Interviewer: What is the target, and where does the binder sit?

Designer: It is 8-oxo-dGTP diphosphatase from Bacillota, or possibly one domain of it. A 77-residue minibinder lays a long loop against the target's strands and loops, with helices alongside. All structures and outcomes here are computed predictions, untested by experiment.

Interviewer: The target sequence is: MEKWDVYDKNRKFLHRTHERGVPIKDGDYHIVAHAWIRNNQKQLLLTKRHPNKPFGDLWEYPGGSIMIGESSLQGVLREIKEEIGVNLDPNNATLLKTERRDQYHDFNDIWLFDQEVDLSETSLQPEEVMDIKWVSKDELNEMEEENLLVPLVYIKELFD

The starting binder, our first reference, is: VDVENMSPEELLELLRRMAAEGYDAFSAFRVFQEFVKSKGYFVVDPSDFSSFSFEAISPESLIRLIAFQLRRLEERQ

Folding the sequences together gives this model.
Amino acid sequence: MEKWDVYDKNRKFLHRTHERGVPIKDGDYHIVAHAWIRNNQKQLLLTKRHPNKPFGDLWEYPGGSIMIGESSLQGVLREIKEEIGVNLDPNNATLLKTERRDQYHDFNDIWLFDQEVDLSETSLQPEEVMDIKWVSKDELNEMEEENLLVPLVYIKELFD
Amino acid sequence: VDVENMSPEELLELLRRMAAEGYDAFSAFRVFQEFVKSKGYFVVDPSDFSSFSFEAISPESLIRLIAFQLRRLEERQ
Repeated sequence: MEKWDVYDKNRKFLHRTHERGVPIKDGDYHIVAHAWIRNNQKQLLLTKRHPNKPFGDLWEYPGGSIMIGESSLQGVLREIKEEIGVNLDPNNATLLKTERRDQYHDFNDIWLFDQEVDLSETSLQPEEVMDIKWVSKDELNEMEEENLLVPLVYIKELFD
Repeated sequence: VDVENMSPEELLELLRRMAAEGYDAFSAFRVFQEFVKSKGYFVVDPSDFSSFSFEAISPESLIRLIAFQLRRLEERQ
């Protein structure tokens, strides 16, 4: 049973937990975190949602909910390991942005990892991730035009 | 408006009218979520959408993605 630490609207820890699947109380927030992974060629890593998920077969960046006792960084490292079998190095991490999303009752931490990943050595989580690939700026723009992406935020300067 | 009794085509027509009336992409997404829930297509988990940013997409573009999803759901019946 997944449980999350609970914070207030100012991200102050409230020292209580919330169980996944139960409606979140108004004024309570949890943390989610996602990772942009960038290689030396300035490409970004995308994962393809499993066909059986809502909005299946669309491409996104990986991440998920932060569990009890985890920092945002610890949680995103765990999520990447679970979803694609990659051990990201915390020394390569930069926190790019945090978004408070009142409608979702969460804070979304968006991380950047400058790290090479050999895609042939990844292990994709069967029920979550269908495929994985590196994309250039031009490829990302093409995918957006072809409606292959979830609604997502990317930062164009990441390709520089 | 009662989405429980709508067909997918009726839902898409509603969403397009909402976009024409100035509703944003998040509003269209919420209506779609209620439709999926009412039809029992998935166990809807809010974490399944945690990567989505509705500031990055027009309501028209989101409706095209929804149309694609509705077709996929019908094919899996």

Does F52Y strengthen its predicted binding?

Designer: No, predicted binding gets far weaker, so the reference stays. The binder's loop residue Phe52 rests against the target's Phe55, Val150 and Pro151. With tyrosine, no reliable bound structure emerges. That greasy patch may have no place for a hydroxyl.

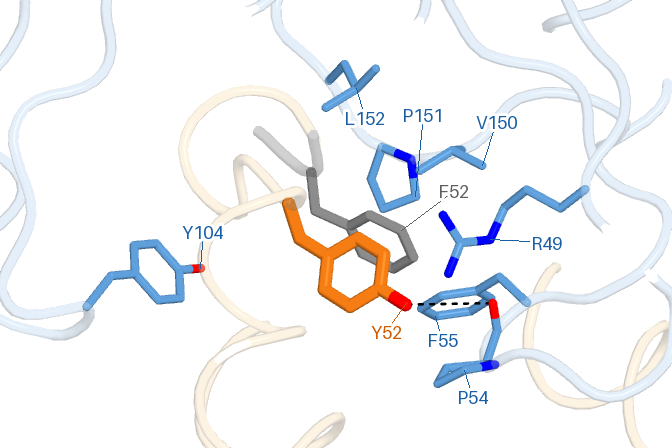
F52Y near the target's Phe55, Val150 and Pro151, with the old side chain gray, the new one orange and target residues blue. The close-ups each come from a single predicted structure, whose polar contacts are dashed; the text goes by what most predictions agree on, which may be fewer bonds.

Interviewer: Is the effect of F68Q on predicted affinity positive, negative or null?

Designer: Positive, and this variant becomes the reference. Phe68, in the binder's third helix, has no lasting contact with the target. Glutamine hydrogen-bonds to the backbone of the target's Asn147, which a phenyl ring cannot do and which probably explains the gain.

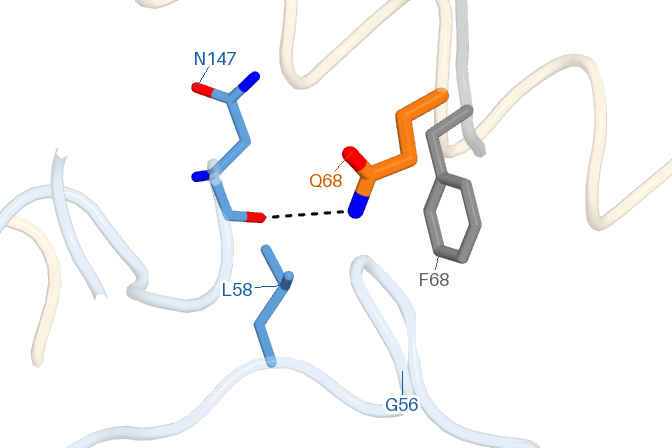
F68Q with the target's Gly56, Leu58 and Asn147.

Interviewer: Would E55R/R72E make the binder worse or better?

Designer: Worse in the prediction, so neither change is kept. In the binder's loop, Glu55 pairs with the target's Lys97 but lies near its Glu99; arginine pairs with Glu99 instead. In the third helix, Arg72 touches the target's Gly56, hydrogen-bonds to the Pro51 backbone and forms a salt bridge with Asp57. Glutamate loses all that and puts negative charge near Asp57. That looks costly, but the changes aren't separated.

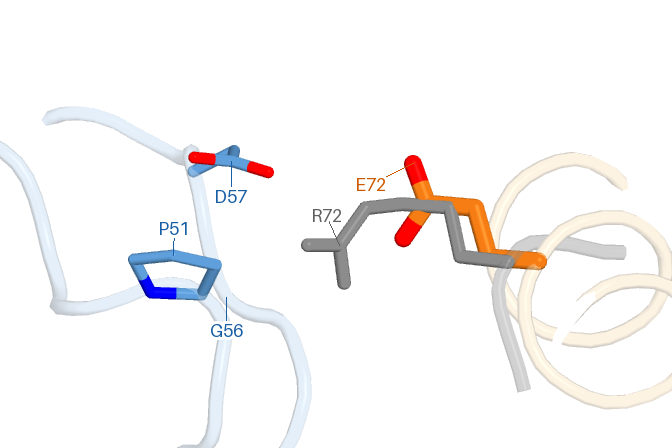
R72E with the target's Pro51, Gly56 and Asp57.

Interviewer: Does S50A/I57T strengthen binding?

Designer: No, predicted binding stays about the same, and the reference stands. Both are in the binder's loop. Alanine gives up Ser50's contact with the target's Val32 and hydrogen bond to His34, but keeps the backbone bond to Arg101. Thr57 touches the target's Pro51-independent patch at Pro151, as isoleucine does. The retained contacts may be the ones that matter.

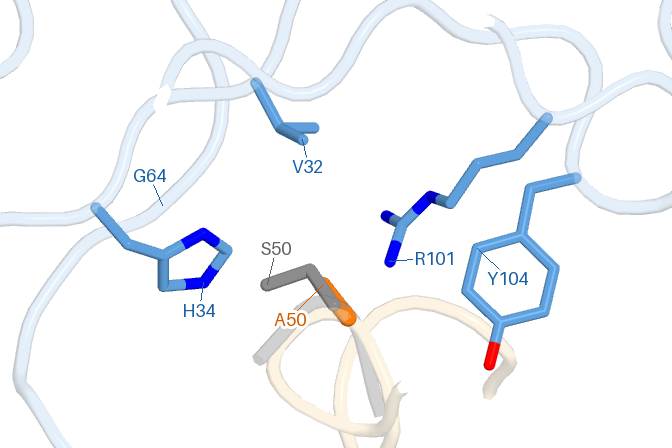
S50A with the target's Val32, His34 and Arg101.

Interviewer: What effect does L62F have on affinity?

Designer: A positive one in the prediction, giving a new reference. Leu62, in the binder's third helix, only grazes the target's Pro151. The larger phenylalanine lies against both Pro151 and Phe55. Burying more nonpolar surface plausibly outweighs a lost contact between the binder's Asp48 and the target's Pro54.

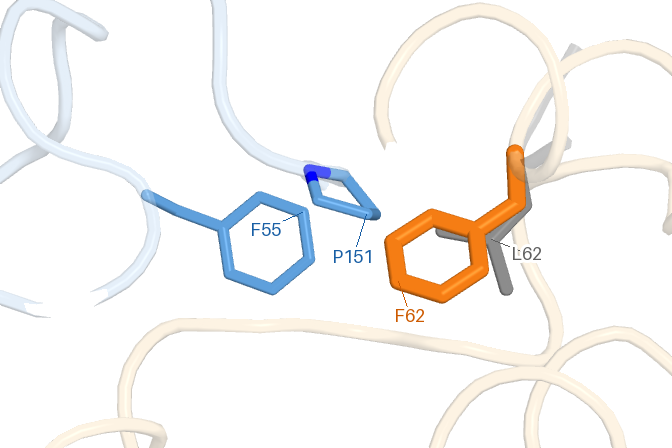
L62F with the target's Phe55 and Pro151.

Interviewer: On this reference, would F52Y be worse or better?

Designer: Far worse, as predicted, and it is dropped. Tyrosine keeps the contacts with the target's Phe55, Val150 and Pro151 and the backbone bonds to Arg101 and Tyr104. It loses Phe52's contact with Arg49, and the binder's Ser53 leaves the target's Leu152. Those losses hardly explain such a drop; the cost of burying a hydroxyl might.

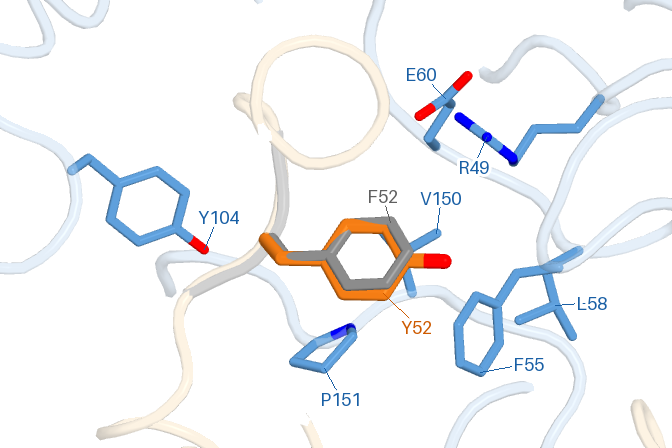
F52Y with the target's Arg49, Phe55, Val150 and Pro151.

Interviewer: Does F32I/F49Y strengthen binding?

Designer: No, predicted binding gets weaker, so the reference stays. Phe32, in the binder's second helix, touches the target's Phe55, and isoleucine doesn't. In the loop, Tyr49 trades Phe49's contacts with the target's Pro54 and Phe55, and its backbone bond to Tyr104, for packing against Tyr104. Smaller contacts shift elsewhere, but uncovering Phe55 seems the likeliest cost.

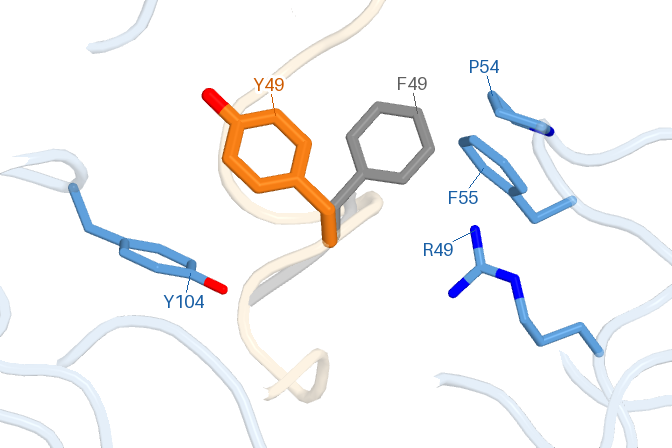
F49Y with the target's Pro54, Phe55 and Tyr104.

Interviewer: And the effect of F49Y alone?

Designer: Essentially null in the prediction, and it isn't kept. The ring now stays on the target's Pro54 and Phe55, although the backbone bond to Tyr104 goes, as does the contact between the binder's Ile66 and Phe55. The previous loss therefore points to F32I or to the combination.

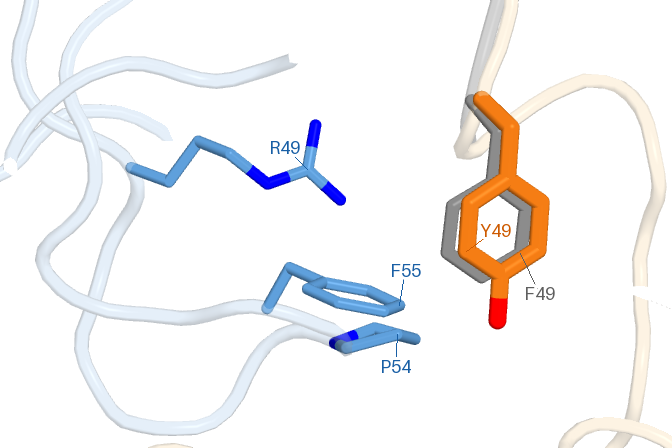
F49Y with the target's Arg49, Pro54 and Phe55.

Interviewer: Would S51T make it worse or better?

Designer: Neither, in the prediction, so serine stays. The binder's loop residue Ser51 hydrogen-bonds to the target's Glu60 and touches Tyr61. Threonine touches His34 instead of Tyr61, and the binder's Phe52 slips off the target's Arg49. The bond to Glu60 survives, presumably because threonine also offers a hydroxyl on a short side chain.

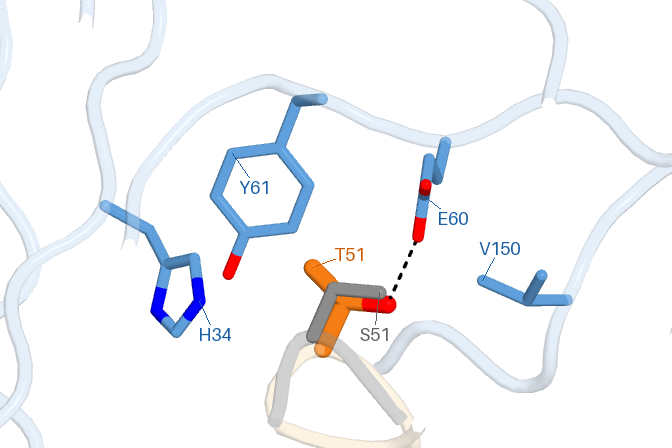
S51T with the target's His34, Glu60 and Tyr61.

Interviewer: Does S51L strengthen binding?

Designer: No, predicted binding gets far weaker, and the reference holds. Leucine lies against the target's His34 and Gly63, with a backbone bond to His34, but cannot hydrogen-bond to Glu60. The binder's Asp48 and Ser50 also lose their bonds to the target's Arg49 and His34. A bulky, nonpolar group seems to unsettle the loop in this polar spot.

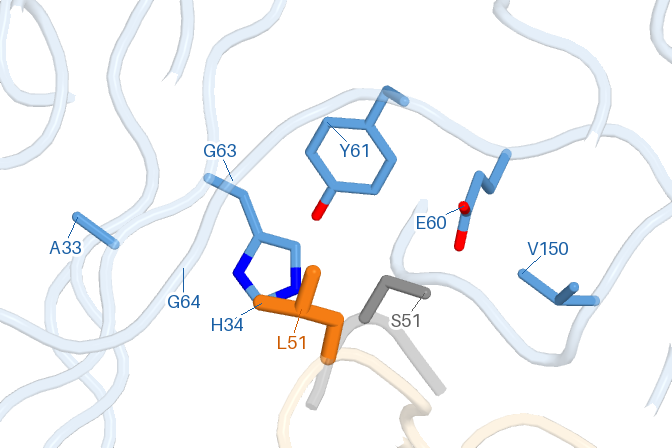
S51L with the target's His34, Glu60 and Gly63.

Interviewer: Is the effect of F54K positive, negative or null?

Designer: Strongly negative in the prediction, so it is discarded. The binder's loop residue Phe54 rests on the target's Tyr104. With lysine, the binder has no dependable placement. I infer that a flexible, charged chain cannot replace that ring-to-ring contact.

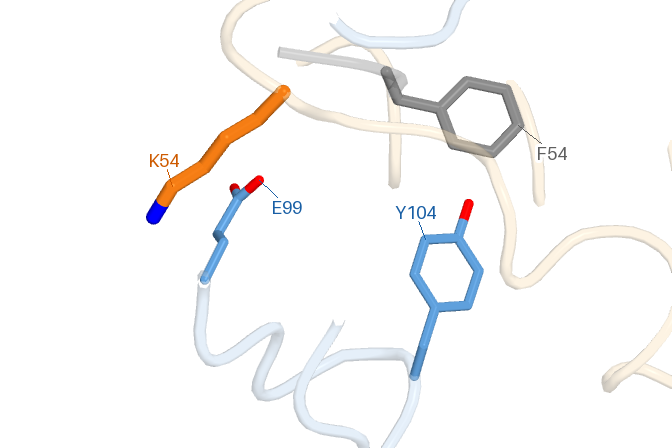
F54K with the target's Glu99 and Tyr104.

Interviewer: Would R76M be worse or better?

Designer: Neither, going by the prediction, and the reference is unchanged. Arg76, at the end of the binder's third helix, touches the target's Pro51 and hydrogen-bonds to Asn52. Methionine merely brushes Asn52, so these edge contacts appear to contribute little.

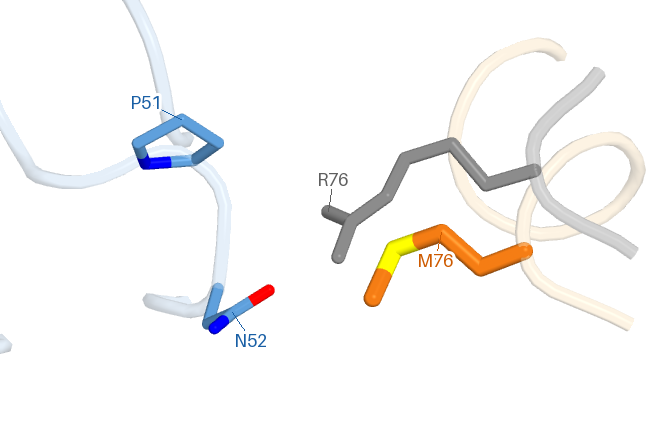
R76M with the target's Pro51 and Asn52.

Interviewer: Does D48W/S51K strengthen binding?

Designer: No, predicted binding gets far weaker, and neither is kept. In the binder's loop, Trp48 gives up aspartate's salt bridge to the target's Arg20 and lies against Lys53 and Pro54. Lys51 reaches from His34 to Gly63 and forms salt bridges with the target's Glu60 and Glu83. Meanwhile the binder's Phe52 and Arg76 lose contact with Arg49 and Asn52, respectively. Crowding at position 51 would fit the leucine result, but either change could be responsible. New contacts need not mean a better design.

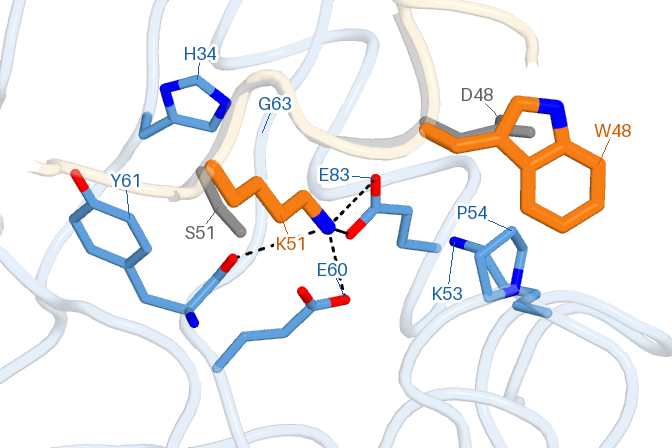
S51K and D48W with the target's Lys53, Pro54, Glu60 and Glu83.

Interviewer: What is the effect of Q69D on affinity?

Designer: Positive in the prediction, so this is the new reference. Gln69, in the binder's third helix, touches the target's Phe55 and hydrogen-bonds to the Gly56 backbone. Aspartate keeps touching Phe55 and bonds to its backbone instead. The binder's Arg72 gains a bond to the target's Lys53 backbone, while Ser53 leaves Leu152. The shorter side chain may seat the helix better against this target loop.

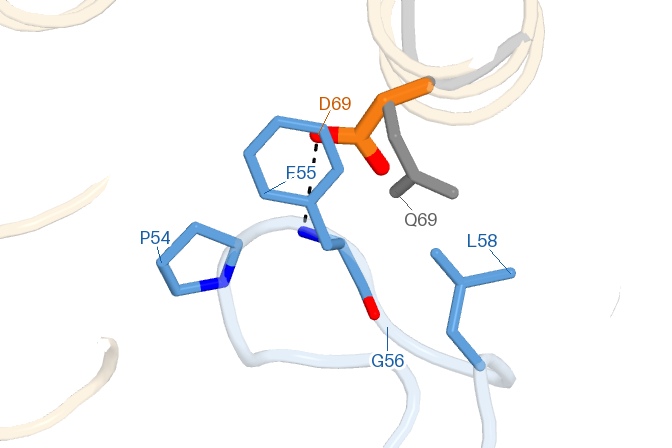
Q69D with the target's Pro54, Phe55 and Gly56.

Interviewer: Would L11I/F32Y make the binder worse or better?

Designer: Better, as predicted, and both changes enter the reference. Position 11, in the binder's first helix, has no steady target contact with either residue. Tyr32 lies against the target's Phe55 just as phenylalanine does. The contacts don't explain the gain, and neither change can be credited alone.

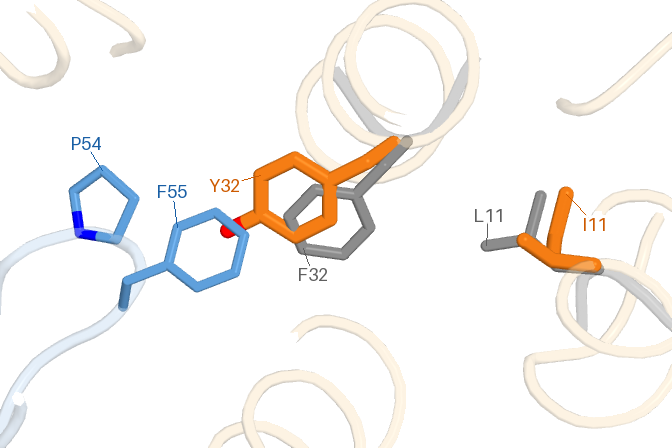
F32Y and L11I with the target's Pro54 and Phe55.

Interviewer: Does S61K strengthen binding?

Designer: No, predicted binding stays about the same, so it isn't adopted. Ser61, in the binder's third helix, makes no lasting contact. Lysine adds a salt bridge to the target's Glu144 and hydrogen bonds to that residue's backbone and to Asn147. Such bonds may only replace ones already made with water.

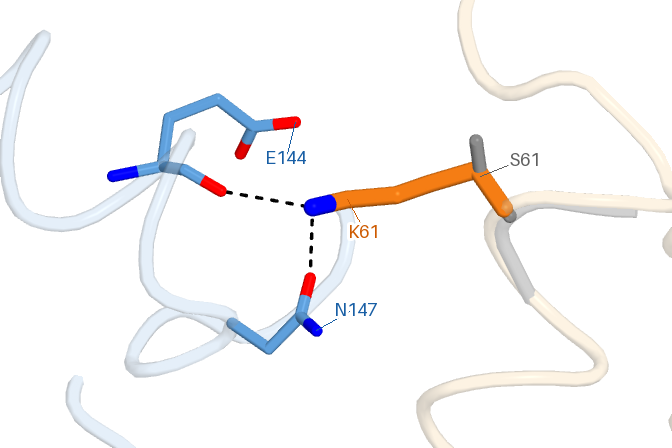
S61K with the target's Glu144 and Asn147.

Interviewer: Is the effect of V44F positive, negative or null?

Designer: Null in the prediction, and valine stays. Neither side chain at this binder loop position steadily touches the target, so the added ring apparently has nothing there to bind.

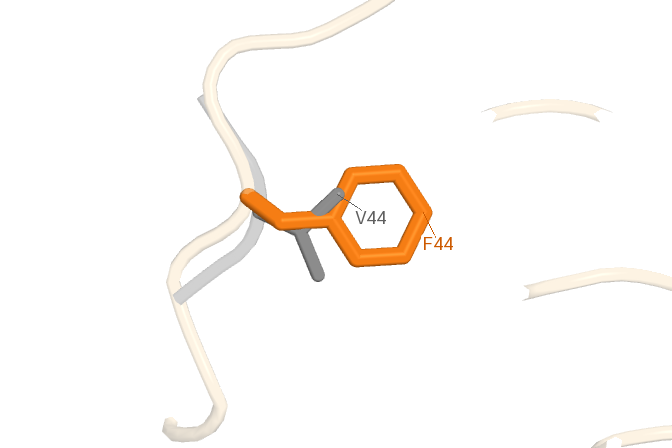
V44F, with no target residue close enough to be drawn.

Interviewer: Would S53D be worse or better?

Designer: Neither in the prediction, so the reference stands. The binder's loop residue Ser53 touches the target's Leu152 and Val153 and bonds backbone to backbone with Pro151. Aspartate loses Leu152 and brings like charge near Glu99, but keeps the rest. The backbone bond probably matters more than the side chain.

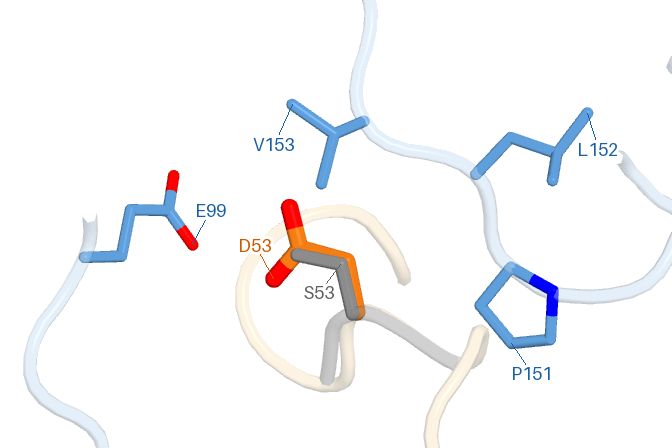
S53D with the target's Glu99, Pro151, Leu152 and Val153.

Interviewer: Does S50D strengthen binding?

Designer: No, predicted binding stays about the same, and it isn't kept. Aspartate loses serine's contacts with the target's Val32 and His34 and sits near the like-charged Asp106. As with alanine, the backbone bond to Arg101 persists, suggesting that it is this loop position's main contribution.

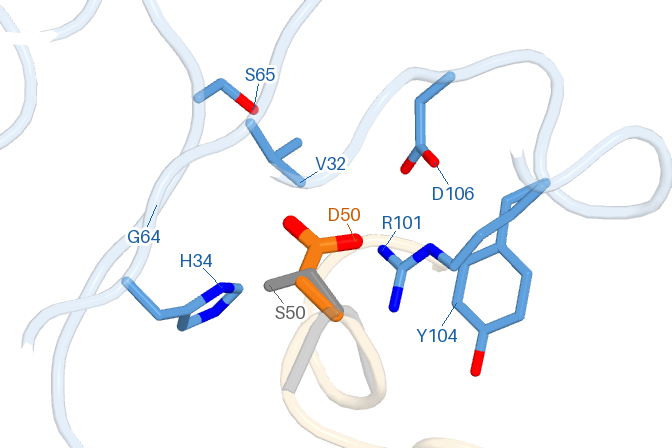
S50D with the target's Val32, His34, Arg101 and Asp106.

Interviewer: Which design is best overall?

Designer: The one carrying L11I/F32Y/L62F/F68Q/Q69D. It is predicted to bind far better than the start, and its interface is modelled with confidence. Its sequence is: VDVENMSPEEILELLRRMAAEGYDAFSAFRVYQEFVKSKGYFVVDPSDFSSFSFEAISPESFIRLIAQDLRRLEERQ

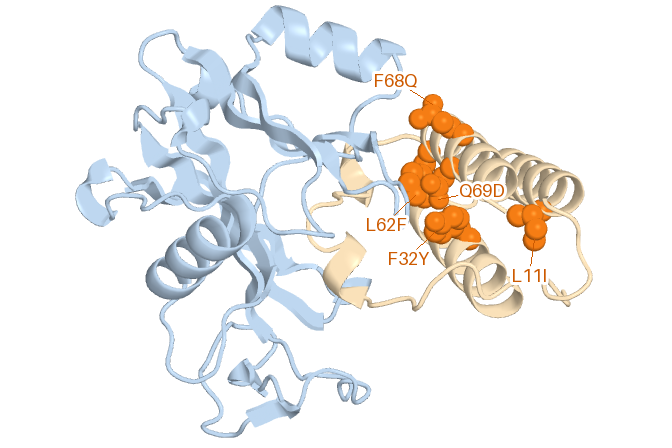
The final complex, with the target pale blue, the binder pale orange and side chains that differ from the start as orange spheres.

Interviewer: So what does this target want from a binder?

Designer: The predictions favor aromatic cover over the target's Phe55, Pro151 and Tyr104. On the binder, that means phenylalanine at 52, 54 and 62, and aromatic rings at 32 and 49. They favor a small hydroxyl side chain at 51 for the target's Glu60, and Gln68 and Asp69 to bond with the target's backbone. Binder positions 50 and 53 seem to work mainly through their own backbones, while 44, 61 and 76 show little preference among the residues tried.

They argue against tyrosine at 52, lysine at 54 and bulk at 51. Less certainly, because those changes came with others, they also argue against removing the ring at 32 or reversing the charge at 72.